Changes to a nanobody directed at an Arthrobacter DUF6278 family protein

The target, a DUF6278 family protein from Arthrobacter: MSIPEDPAEHLQKLPEGMPRRYAEYRPVPSDAVEPPPTNVGGYEGLLGYFQQRGQSLPRAAESLATLDQAINDGLPAELVRPVGMFYGDLLTHTVPGAHWEVVETGYPLVRVTRNVAIDVVRIALRRMATPSPTFEQNYAHVLELVRQEP

The starting nanobody, numbered sequentially along the chain: QVQLVESGGGLVQAGGSLRLSCAASGRTISDYEMGWFRQAPGKEREFVAAINSITGSTYYADSVKGRFTISRDNAKNTVYLQMNSLKPEDTAVYYCAASDYRLLDFKERYAHYWGQGTQVTVSS

The two are predicted to dock like this:
Amino acid sequence: MSIPEDPAEHLQKLPEGMPRRYAEYRPVPSDAVEPPPTNVGGYEGLLGYFQQRGQSLPRAAESLATLDQAINDGLPAELVRPVGMFYGDLLTHTVPGAHWEVVETGYPLVRVTRNVAIDVVRIALRRMATPSPTFEQNYAHVLELVRQEP
Amino acid sequence: QVQLVESGGGLVQAGGSLRLSCAASGRTISDYEMGWFRQAPGKEREFVAAINSITGSTYYADSVKGRFTISRDNAKNTVYLQMNSLKPEDTAVYYCAASDYRLLDFKERYAHYWGQGTQVTVSS
């Protein structure tokens, strides 16, 4: 499935309800208190999909196996942006120092180290189009990067 | 899944020029941080050049600054490395690499996808 190349699709604003103080770029000093997790939202349709099947999808690492299985089982493609935003909130809830970042020229990002930010919608697009890397694999790699880069 | 194929390598005399190409298929290169690495015989693979996916800014290893230029052509889904003023120490297998991450500094450990490489040999 080809992804549209229209640049305007990459200028979407953060979902409704995102706290602005956590949506702004903030360099993480070495001695800083970690920012609190955010709950950006924008994935109510994804949560509804799971609720209709008797499942919950909490923002915890264990949910990634559930999410990866649902993708393998044919999760509807229109849920790709909700999947990306859910993964982003999960990262901010579970990865020390991870926080949402809004950049003027692109999608909202989750910064996980000084060098590395995650374009969570593009990660979701890729995961839903191919069997690997899975969300569990991406998450494990992010944890390794955080451990290696203070 | 993106697949990368390098081409344009060969034998060239010192002072000469080559242009390497990295053709991508399966995905659009504008979605990736793209870079070039090289590996000389008996040495570790080293960074050569990269182009930032958000800003389009380019950056280079000190050993190639002023001689090499990375660029991309989104219509052909191809990244290029123009290599001028080649020296014998530029002899290596050159690899194209792509990363899923947004990076300030493209180190080898962030690369998710690699081409098979193309040989560049610079004779005295």
């Amino acid at each position: 499935m080809s992804i549209p190349e229209d640049p305007a699709e990459h200028l979407q604003k953060l979902p409704e309800g995102m706290p602005r103080r956590y949506a702004e770029y903030r360099p993480v000093p070495s001695d800083a208190v970690e920012p609190p997790p955010t709950n950006v939202g924008g994935y109510e349709g994804l949560l509804g999909y799971f609720q209709q099947r008797g499942q919950s999808l909490p923002r915890a690492a264990e949910s990634l196996a559930t999410l990866d299985q649902a993708i393998n089982d044919g999760l509807p493609a229109e849920l790709v942006r909700p999947v990306g935003m859910f993964y982003g909130d999960l990262l901010t809830h579970t990865v020390p120092g991870a926080h949402w970042e809004v950049v003027e020229t692109g999608y909202p990002l989750v910064r996980v180290t000084r060098n590395v930010a995650i374009d969570v919608v593009r990660i979701a697009l890729r995961r839903m189009a191919t069997p690997s890397p899975t969300f569990e694999q991406n998450y494990a790699h992010v944890l390794e990067l955080v451990r290696q880069e203070p | 899944q993106v697949q990368l194929v390098e081409s344009g390598g060969g034998l060239v005399q010192a002072g000469g020029s080559l242009r390497l190409s990295c053709a991508a298929s399966g995905r659009t290169i504008s979605d990736y941080e793209m870079g070039w690495f090289r590996q000389a015989p008996g040495k570790e693979r080293e960074f050569v050049a990269a182009i930032n996916s958000i800003t389009g800014s380019t950056y280079y290893a000190d050993s190639v600054k002023g001689r090499f230029t990375i660029s991309r052509d989104n219509a052909k889904n191809t990244v290029y490395l123009q290599m001028n003023s080649l020296k014998p120490e530029d002899t290596a297998v050159y690899y194209c690499a792509a990363s899923d991450y947004r990076l300030l500094d493209f180190k080898e450990r962030y690369a998710h996808y690699w081409g098979q490489g193309t040989q560049v040999t610079v004779s005295s």

All structures and binding effects described here were computed, and none was measured.

1. The first round introduced I54->F/Y101->I into the nanobody. In CDR2, I54 only grazed target T105, whereas Y101 in CDR3 lay against target V116, I118, H141 and L145 and hydrogen-bonded to H141. The variant was predicted to bind far more weakly, and the starting design remained the parent. No reliable pose emerged. Isoleucine lacks tyrosine's reach and hydroxyl, a plausible cause, although the changes were not tested separately.

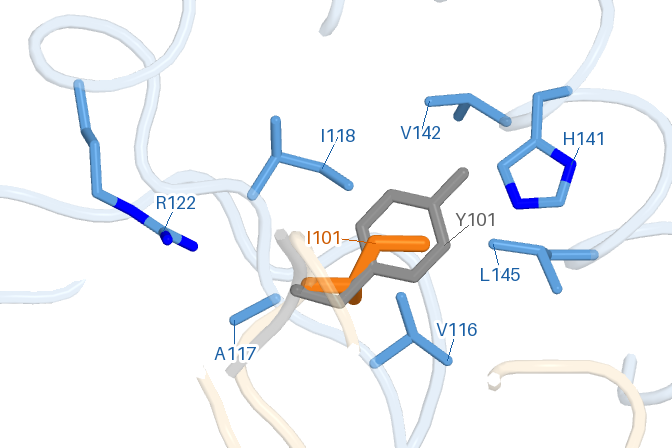
Y101->I near target V116, I118, H141 and L145, with the old side chain gray, the new one orange and target residues blue. These views use one predicted model apiece and draw its polar contacts as dashes; the text counts only contacts that most of the models share.

2. In S30->T/I54->S/L104->D, the first two residues had little or no target contact, while L104 in CDR3 rested on target N115 and made backbone hydrogen bonds to it. The combination was expected to help and became the parent. D104 kept the backbone pairing with N115 and added a salt bridge to target R111, though binder D105 lost its hydrogen bond to N115. With T30 and S54 making no steady contact, the new charge pair was the likeliest source of the gain.

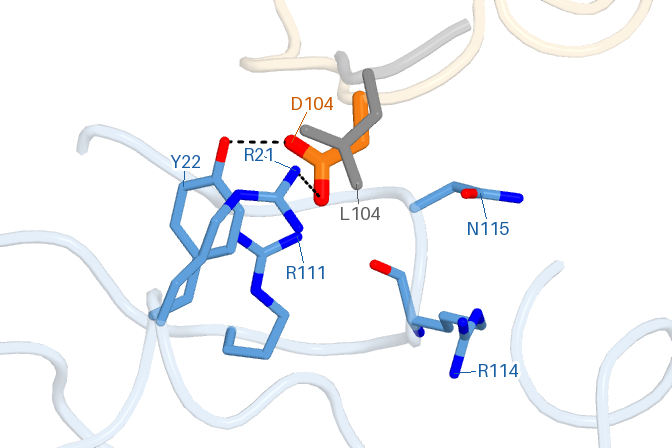
L104->D beside target R111, R114 and N115.

3. Next came D105->E/R109->N/Y110->W, all in CDR3. D105 brushed target N115, and R109 formed a salt bridge with target E149 and a hydrogen bond with Q148. Y110 packed against target N115, V116, L145 and E149, hydrogen-bonding to N115 and E149. Predicted binding was much weaker, and the changes were dropped. Without a dependable pose, the cause was uncertain, but disturbing both partners of E149 at once may have contributed.

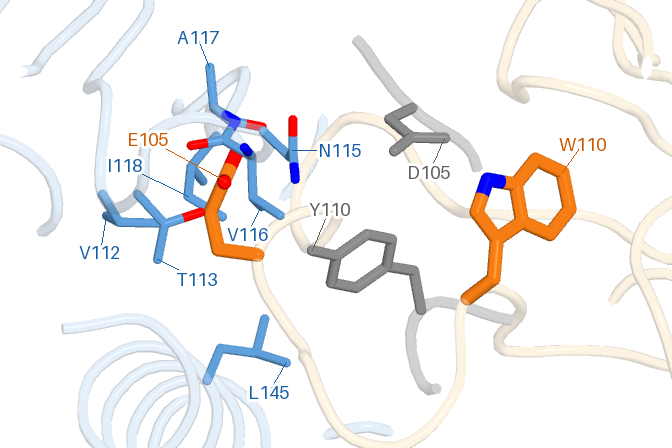
Y110->W and D105->E laid onto the parent's pose, near target N115, V116 and L145.

4. D100->E/R102->S altered the charged residues flanking Y101. D100 formed a salt bridge with target R126. R102 paired its backbone with target A117 and bridged to D119, despite lying near the like-charged R122. This pair was expected to hurt severely and was discarded. The complex could not be placed with confidence. Glutamate preserves a negative charge while serine erases a positive one, so suspicion fell mainly on position 102.

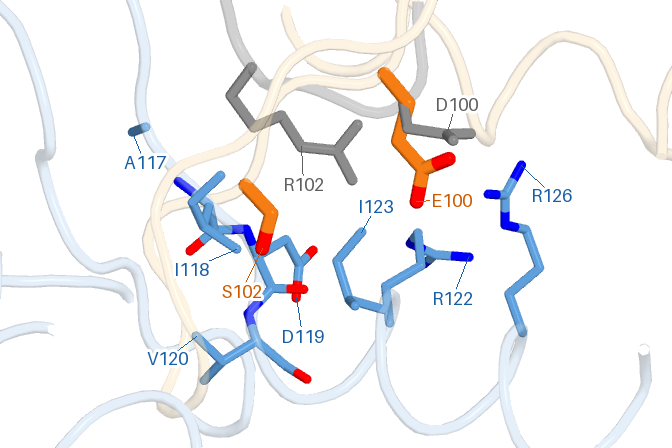
R102->S and D100->E laid onto the parent's pose, near target A117, D119, R122 and R126.

5. Y101->K/K107->T replaced the tyrosine seated among target V116, I118, H141 and L145, along with a CDR3 lysine that scarcely reached target N115. Much weaker binding was predicted, so the parent stayed. Again no trustworthy pose was found. Placing a charged amine on a largely nonpolar patch would probably be costly.

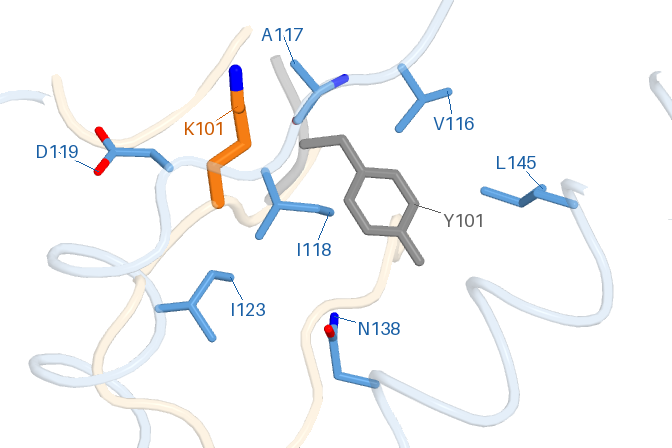
Y101->K laid onto the parent's pose, near target V116, I118 and L145.

6. D100->L/R102->Y/D104->P exchanged the salt-bridge partners of target R126, D119 and R111, respectively. The variant was predicted to bind far more weakly and was set aside. L100 packed against target I123, R126 and P133, Y102 against L109 and A117, and P104 against N115, and new hydrogen bonds appeared elsewhere. These apparently could not repay the lost charge pairs. Proline, which has no amide hydrogen, also gave up the backbone pairing with N115.

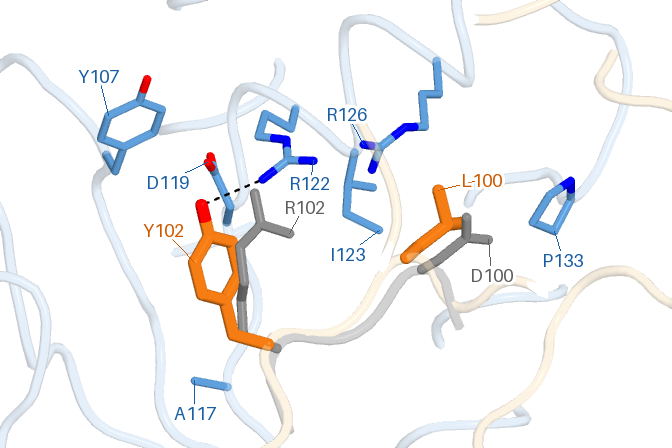
R102->Y and D100->L near target A117, D119, I123, R126 and P133.

7. T30->S/D105->G restored the original serine at a noncontacting CDR1 position and removed an aspartate that only skimmed target N115. The result was predicted to bind more tightly and became the parent. Neither new residue touched the target steadily, although binder R109 gained a backbone hydrogen bond involving target H141. The contacts explained little; glycine may have eased the loop's conformation.

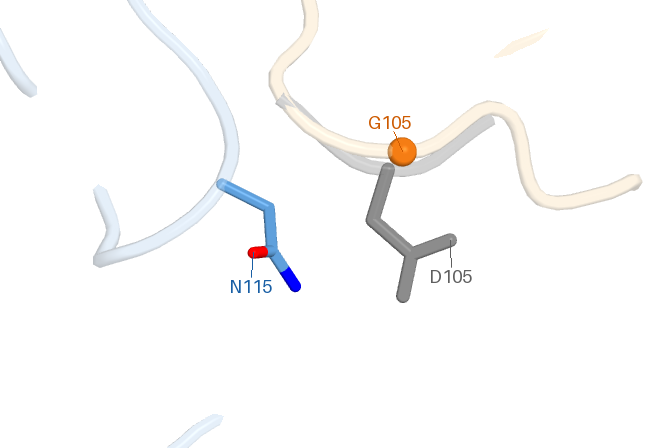
D105->G beside target N115.

8. S57->T/D100->E/R102->S combined the pair from round 4 with a change at a noncontacting CDR2 position. In this parent, D100 packed on target I123 and R126 and bridged to R126, while R102 engaged A117 and D119. The set was expected to hurt and was not kept. This time a pose was obtained: E100 retained the R126 salt bridge, and S102 held the backbone pairing with A117 but lost D119. That missing charge pair seemed the main cost, though binder R109 also lost its hydrogen bonds to target H141 and Q148.

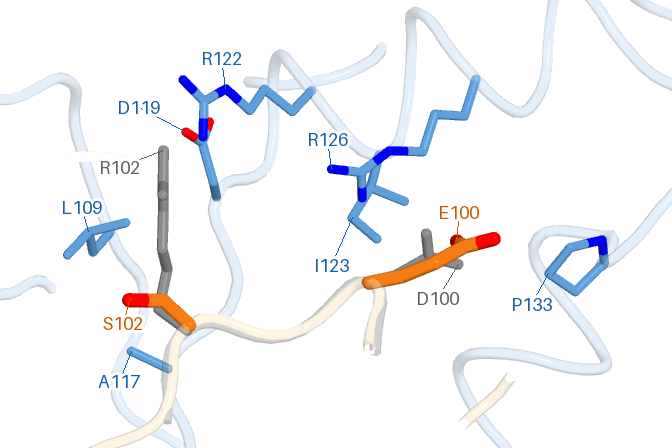
R102->S and D100->E near target A117, D119, I123 and R126.

9. D31->A/D104->Q neutralized two aspartates. D31 in CDR1 had a salt bridge to target R122 and a backbone hydrogen bond with R126, while D104 bridged to R111 and paired with N115. Predicted binding weakened, and the parent was retained. The pose shifted, bringing binder T28 against target I3. A31 made only glancing contacts, and Q104 kept just the backbone pairing. Either lost salt bridge could have been responsible.

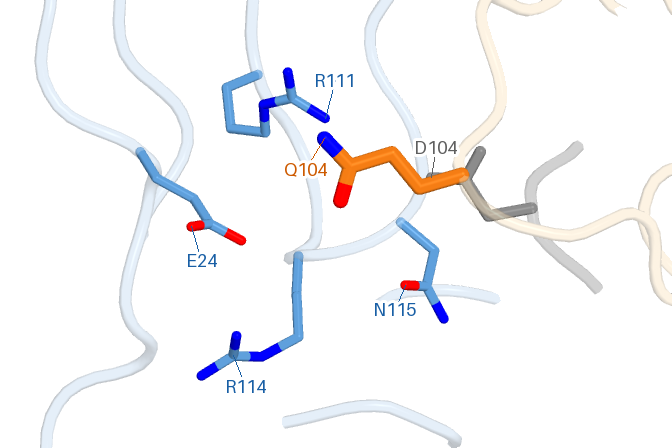
D104->Q near target R111, R114 and N115.

10. R109->T/Y110->A shortened two neighbors in CDR3. R109 contacted target H141, L145, Q148 and E149, and Y110 covered N115, V116, L145 and E149. The changes were expected to hurt and were abandoned. T109 kept only the backbone hydrogen bond with H141, and A110 hardly reached the target. Binder H112 came to rest on H141, but this probably could not replace the broad surface and polar bonds removed.

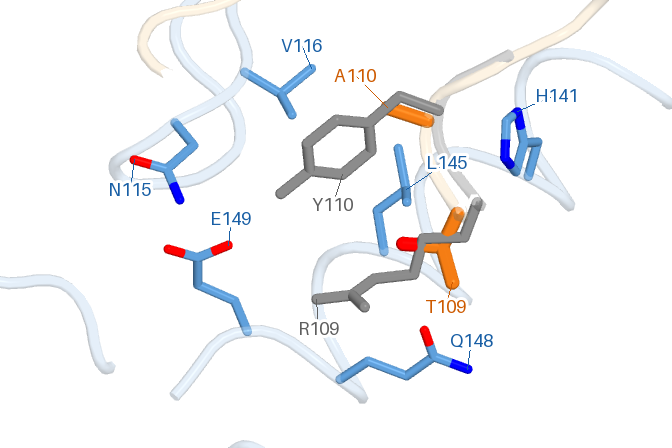
R109->T and Y110->A near target N115, V116, L145, Q148 and E149.

11. L103->N/D104->F changed a CDR3 leucine packed on target V116 and the aspartate paired with target R111. A large loss of binding was predicted, and neither change was kept. N103 only brushed N115 and V116, and F104 retained nothing beyond its backbone pairing with N115. The exchange likely mismatched both sites, offering a polar amide to a valine and an uncharged ring to an arginine.

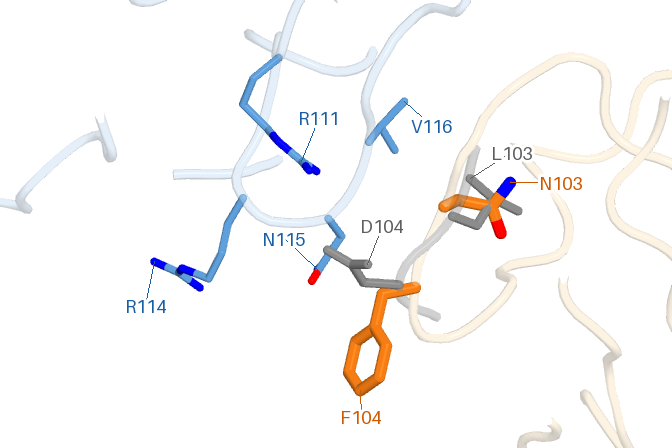
D104->F and L103->N near target R111, N115 and V116.

12. With D100->S/L103->F/D104->S, the partners of target R126, V116 and R111 were replaced together. The variant was predicted to bind more weakly, leaving the parent in place. S100 hydrogen-bonded to R126 and S104 to N115, while F103 packed on N115 instead of V116 and binder Y110 lost its packing on N115. Neutral hydrogen bonds seemed poor substitutes for salt bridges, though the altered packing could also have mattered.

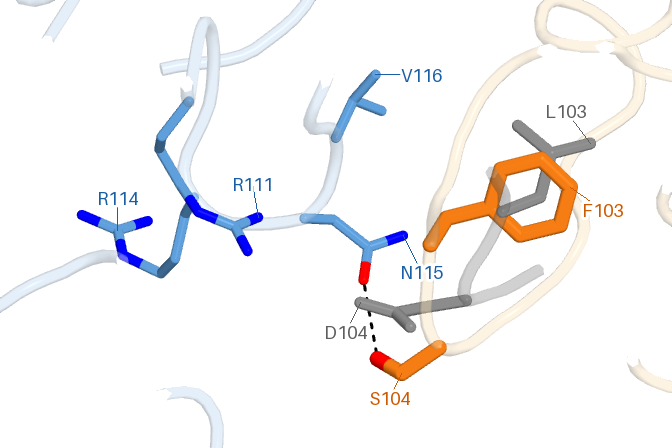
D104->S and L103->F near target R111, N115 and V116.

13. Y101->W/L103->N/Y113->K involved the tyrosine hydrogen-bonded to target H141, the leucine on target V116, and a CDR3 tyrosine just within reach of target P133. These changes were expected to hurt badly and were rejected. W101 still packed on V116, I118, H141 and L145 but lacked the hydrogen bond. N103 again made little contact and K113 had no steady partner, while binder K107 gained a salt bridge to target E149. As N103 had also featured in round 11, the tryptophan could not be blamed alone.

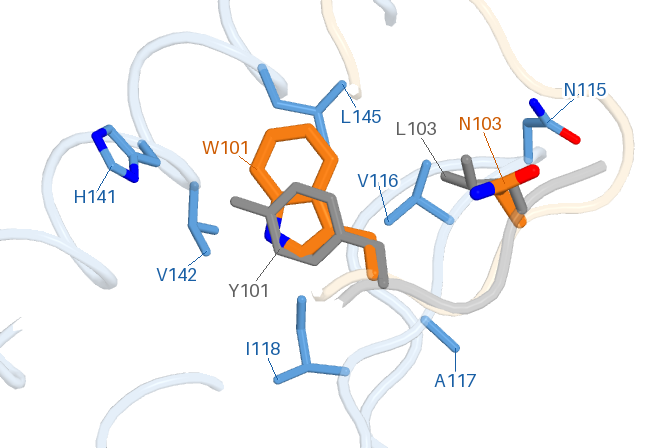
Y101->W and L103->N near target V116, I118, H141 and L145.

14. In I29->V/D100->E/R109->N, I29 of CDR1 had no steady contact, and D100 engaged target I123 and R126. R109 packed on target L145 and E149, bridged to E149 and hydrogen-bonded with H141 and Q148. Tighter binding was predicted, and this variant became the parent. V29 stayed off the target, E100 preserved the R126 salt bridge, and N109 kept the bonds with H141 and Q148 while releasing L145 and E149. Binder D31 and Y32 also lost contacts with R126. The contacts did not explain the gain, but E100 and N109 were evidently tolerable, pointing to their companion changes in rounds 3, 4 and 8.

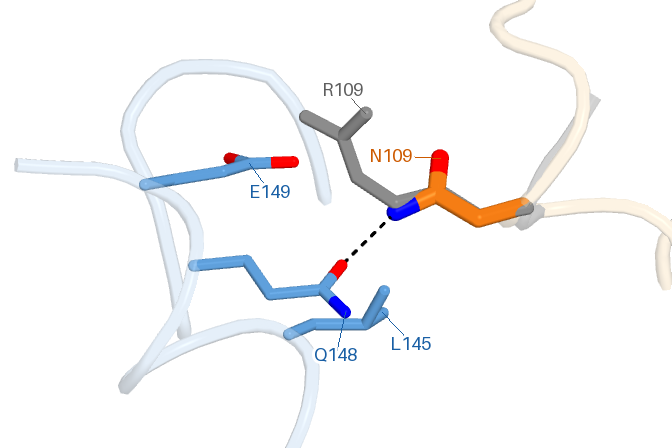
R109->N near target L145, Q148 and E149.

15. D104->T/Y110->F/Y113->H replaced the partner of target R111, the tyrosine hydrogen-bonded to target N115 and E149, and a tyrosine that grazed target R126, S132 and P133. The trio was expected to hurt and was not adopted. T104 hydrogen-bonded to N115 but lost the salt bridge, and H113 made no steady contact. F110 still packed on N115, V116 and L145, yet lost E149 and the tyrosine's hydrogen bonds. The missing carboxylate and hydroxyl were both plausible causes.

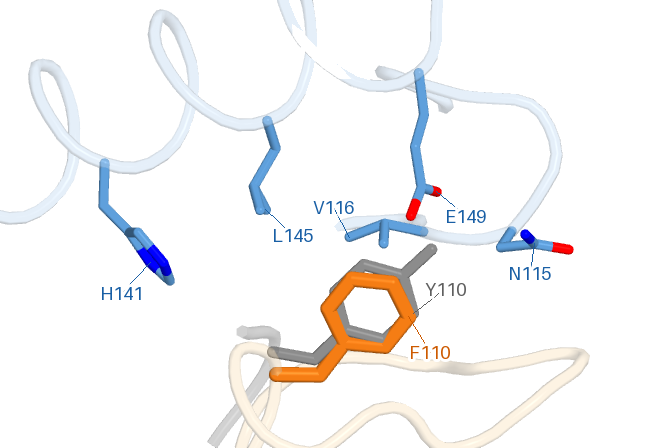
Y110->F near target N115, V116, L145 and E149.

16. Y32->I/Y101->L/Y110->L made three tyrosines aliphatic. Y32 in CDR1 lightly touched target R126, Y101 lay on target V116, I118, H141, V142 and L145, and Y110 spanned N115, V116, L145 and E149. Predicted binding fell sharply, and the parent stood. No credible pose was obtained. Nonpolar character alone was probably insufficient where the CDR3 tyrosines had supplied both flat rings and hydrogen bonds.

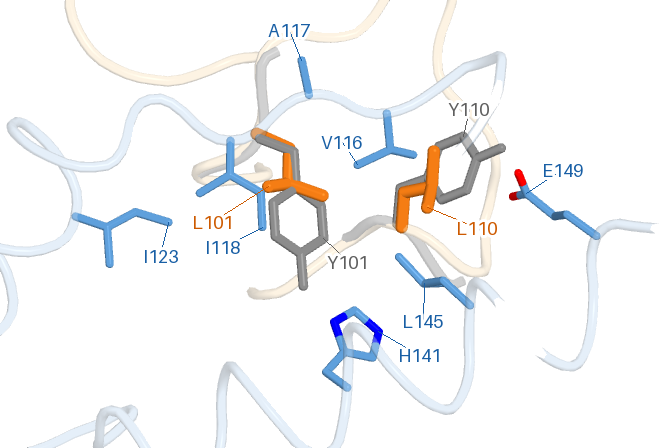
Y101->L and Y110->L laid onto the parent's pose, near target V116, I118, H141, L145 and E149.

17. Y32->F/Y110->W kept both positions aromatic. Y32 made marginal contact with target R126, and Y110 both packed against and hydrogen-bonded to target N115 and E149. The variant was predicted to bind more weakly and was not carried forward. F32 had no steady contact. W110 covered the same target residues as the tyrosine but made neither hydrogen bond, which, as in round 15, suggested a role for the hydroxyl.

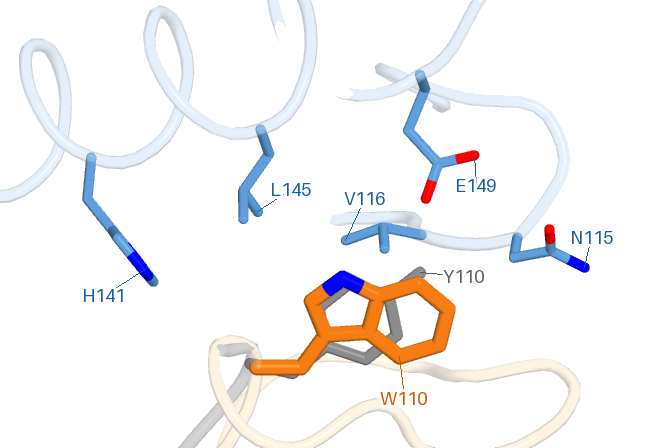
Y110->W near target N115, V116, L145 and E149.

The best design was that of round 14, carrying I29->V/I54->S/D100->E/L104->D/D105->G/R109->N. It had a confidently modelled interface and was predicted to bind far more tightly than the starting nanobody.

Its sequence: QVQLVESGGGLVQAGGSLRLSCAASGRTVSDYEMGWFRQAPGKEREFVAAINSSTGSTYYADSVKGRFTISRDNAKNTVYLQMNSLKPEDTAVYYCAASEYRLDGFKENYAHYWGQGTQVTVSS

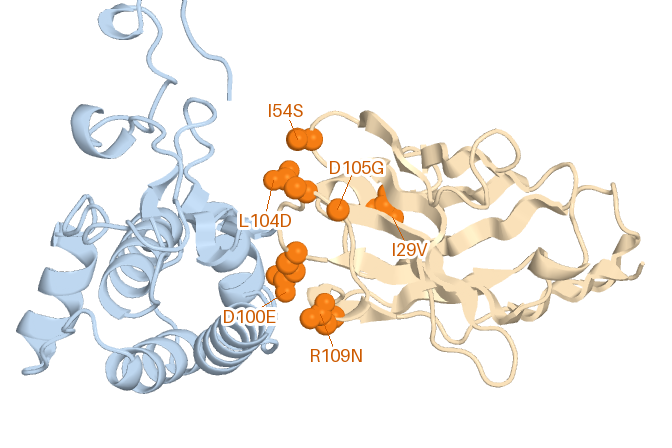
The final complex, with the target pale blue, the binder pale orange and side chains that differ from the start as orange spheres.

The predictions favored a binder whose CDR3 paired its backbone with target N115 and A117, through positions 104 and 102, and covered the nonpolar patch around target V116, I118 and L145. Tyrosine was preferred at binder positions 101 and 110, where it combined ring packing with hydrogen bonds, to target H141 from the former and to N115 and E149 from the latter. Leucine at 103 added packing on V116. Around this core, the favored charges complemented the target: D31 against target R122, an acidic residue at 100 against R126, R102 against D119, and D104 against R111. Position 109 did not need a positive charge, since asparagine retained the bonds with target H141 and Q148, and glycine suited position 105.

The predictions disfavored variants that replaced either central tyrosine, even with another aromatic residue, altered L103 or R102, or neutralized the acidic residues facing the target's arginines. Because every round combined changes, these preferences were inferred from recurring patterns, and no single residue's contribution was isolated.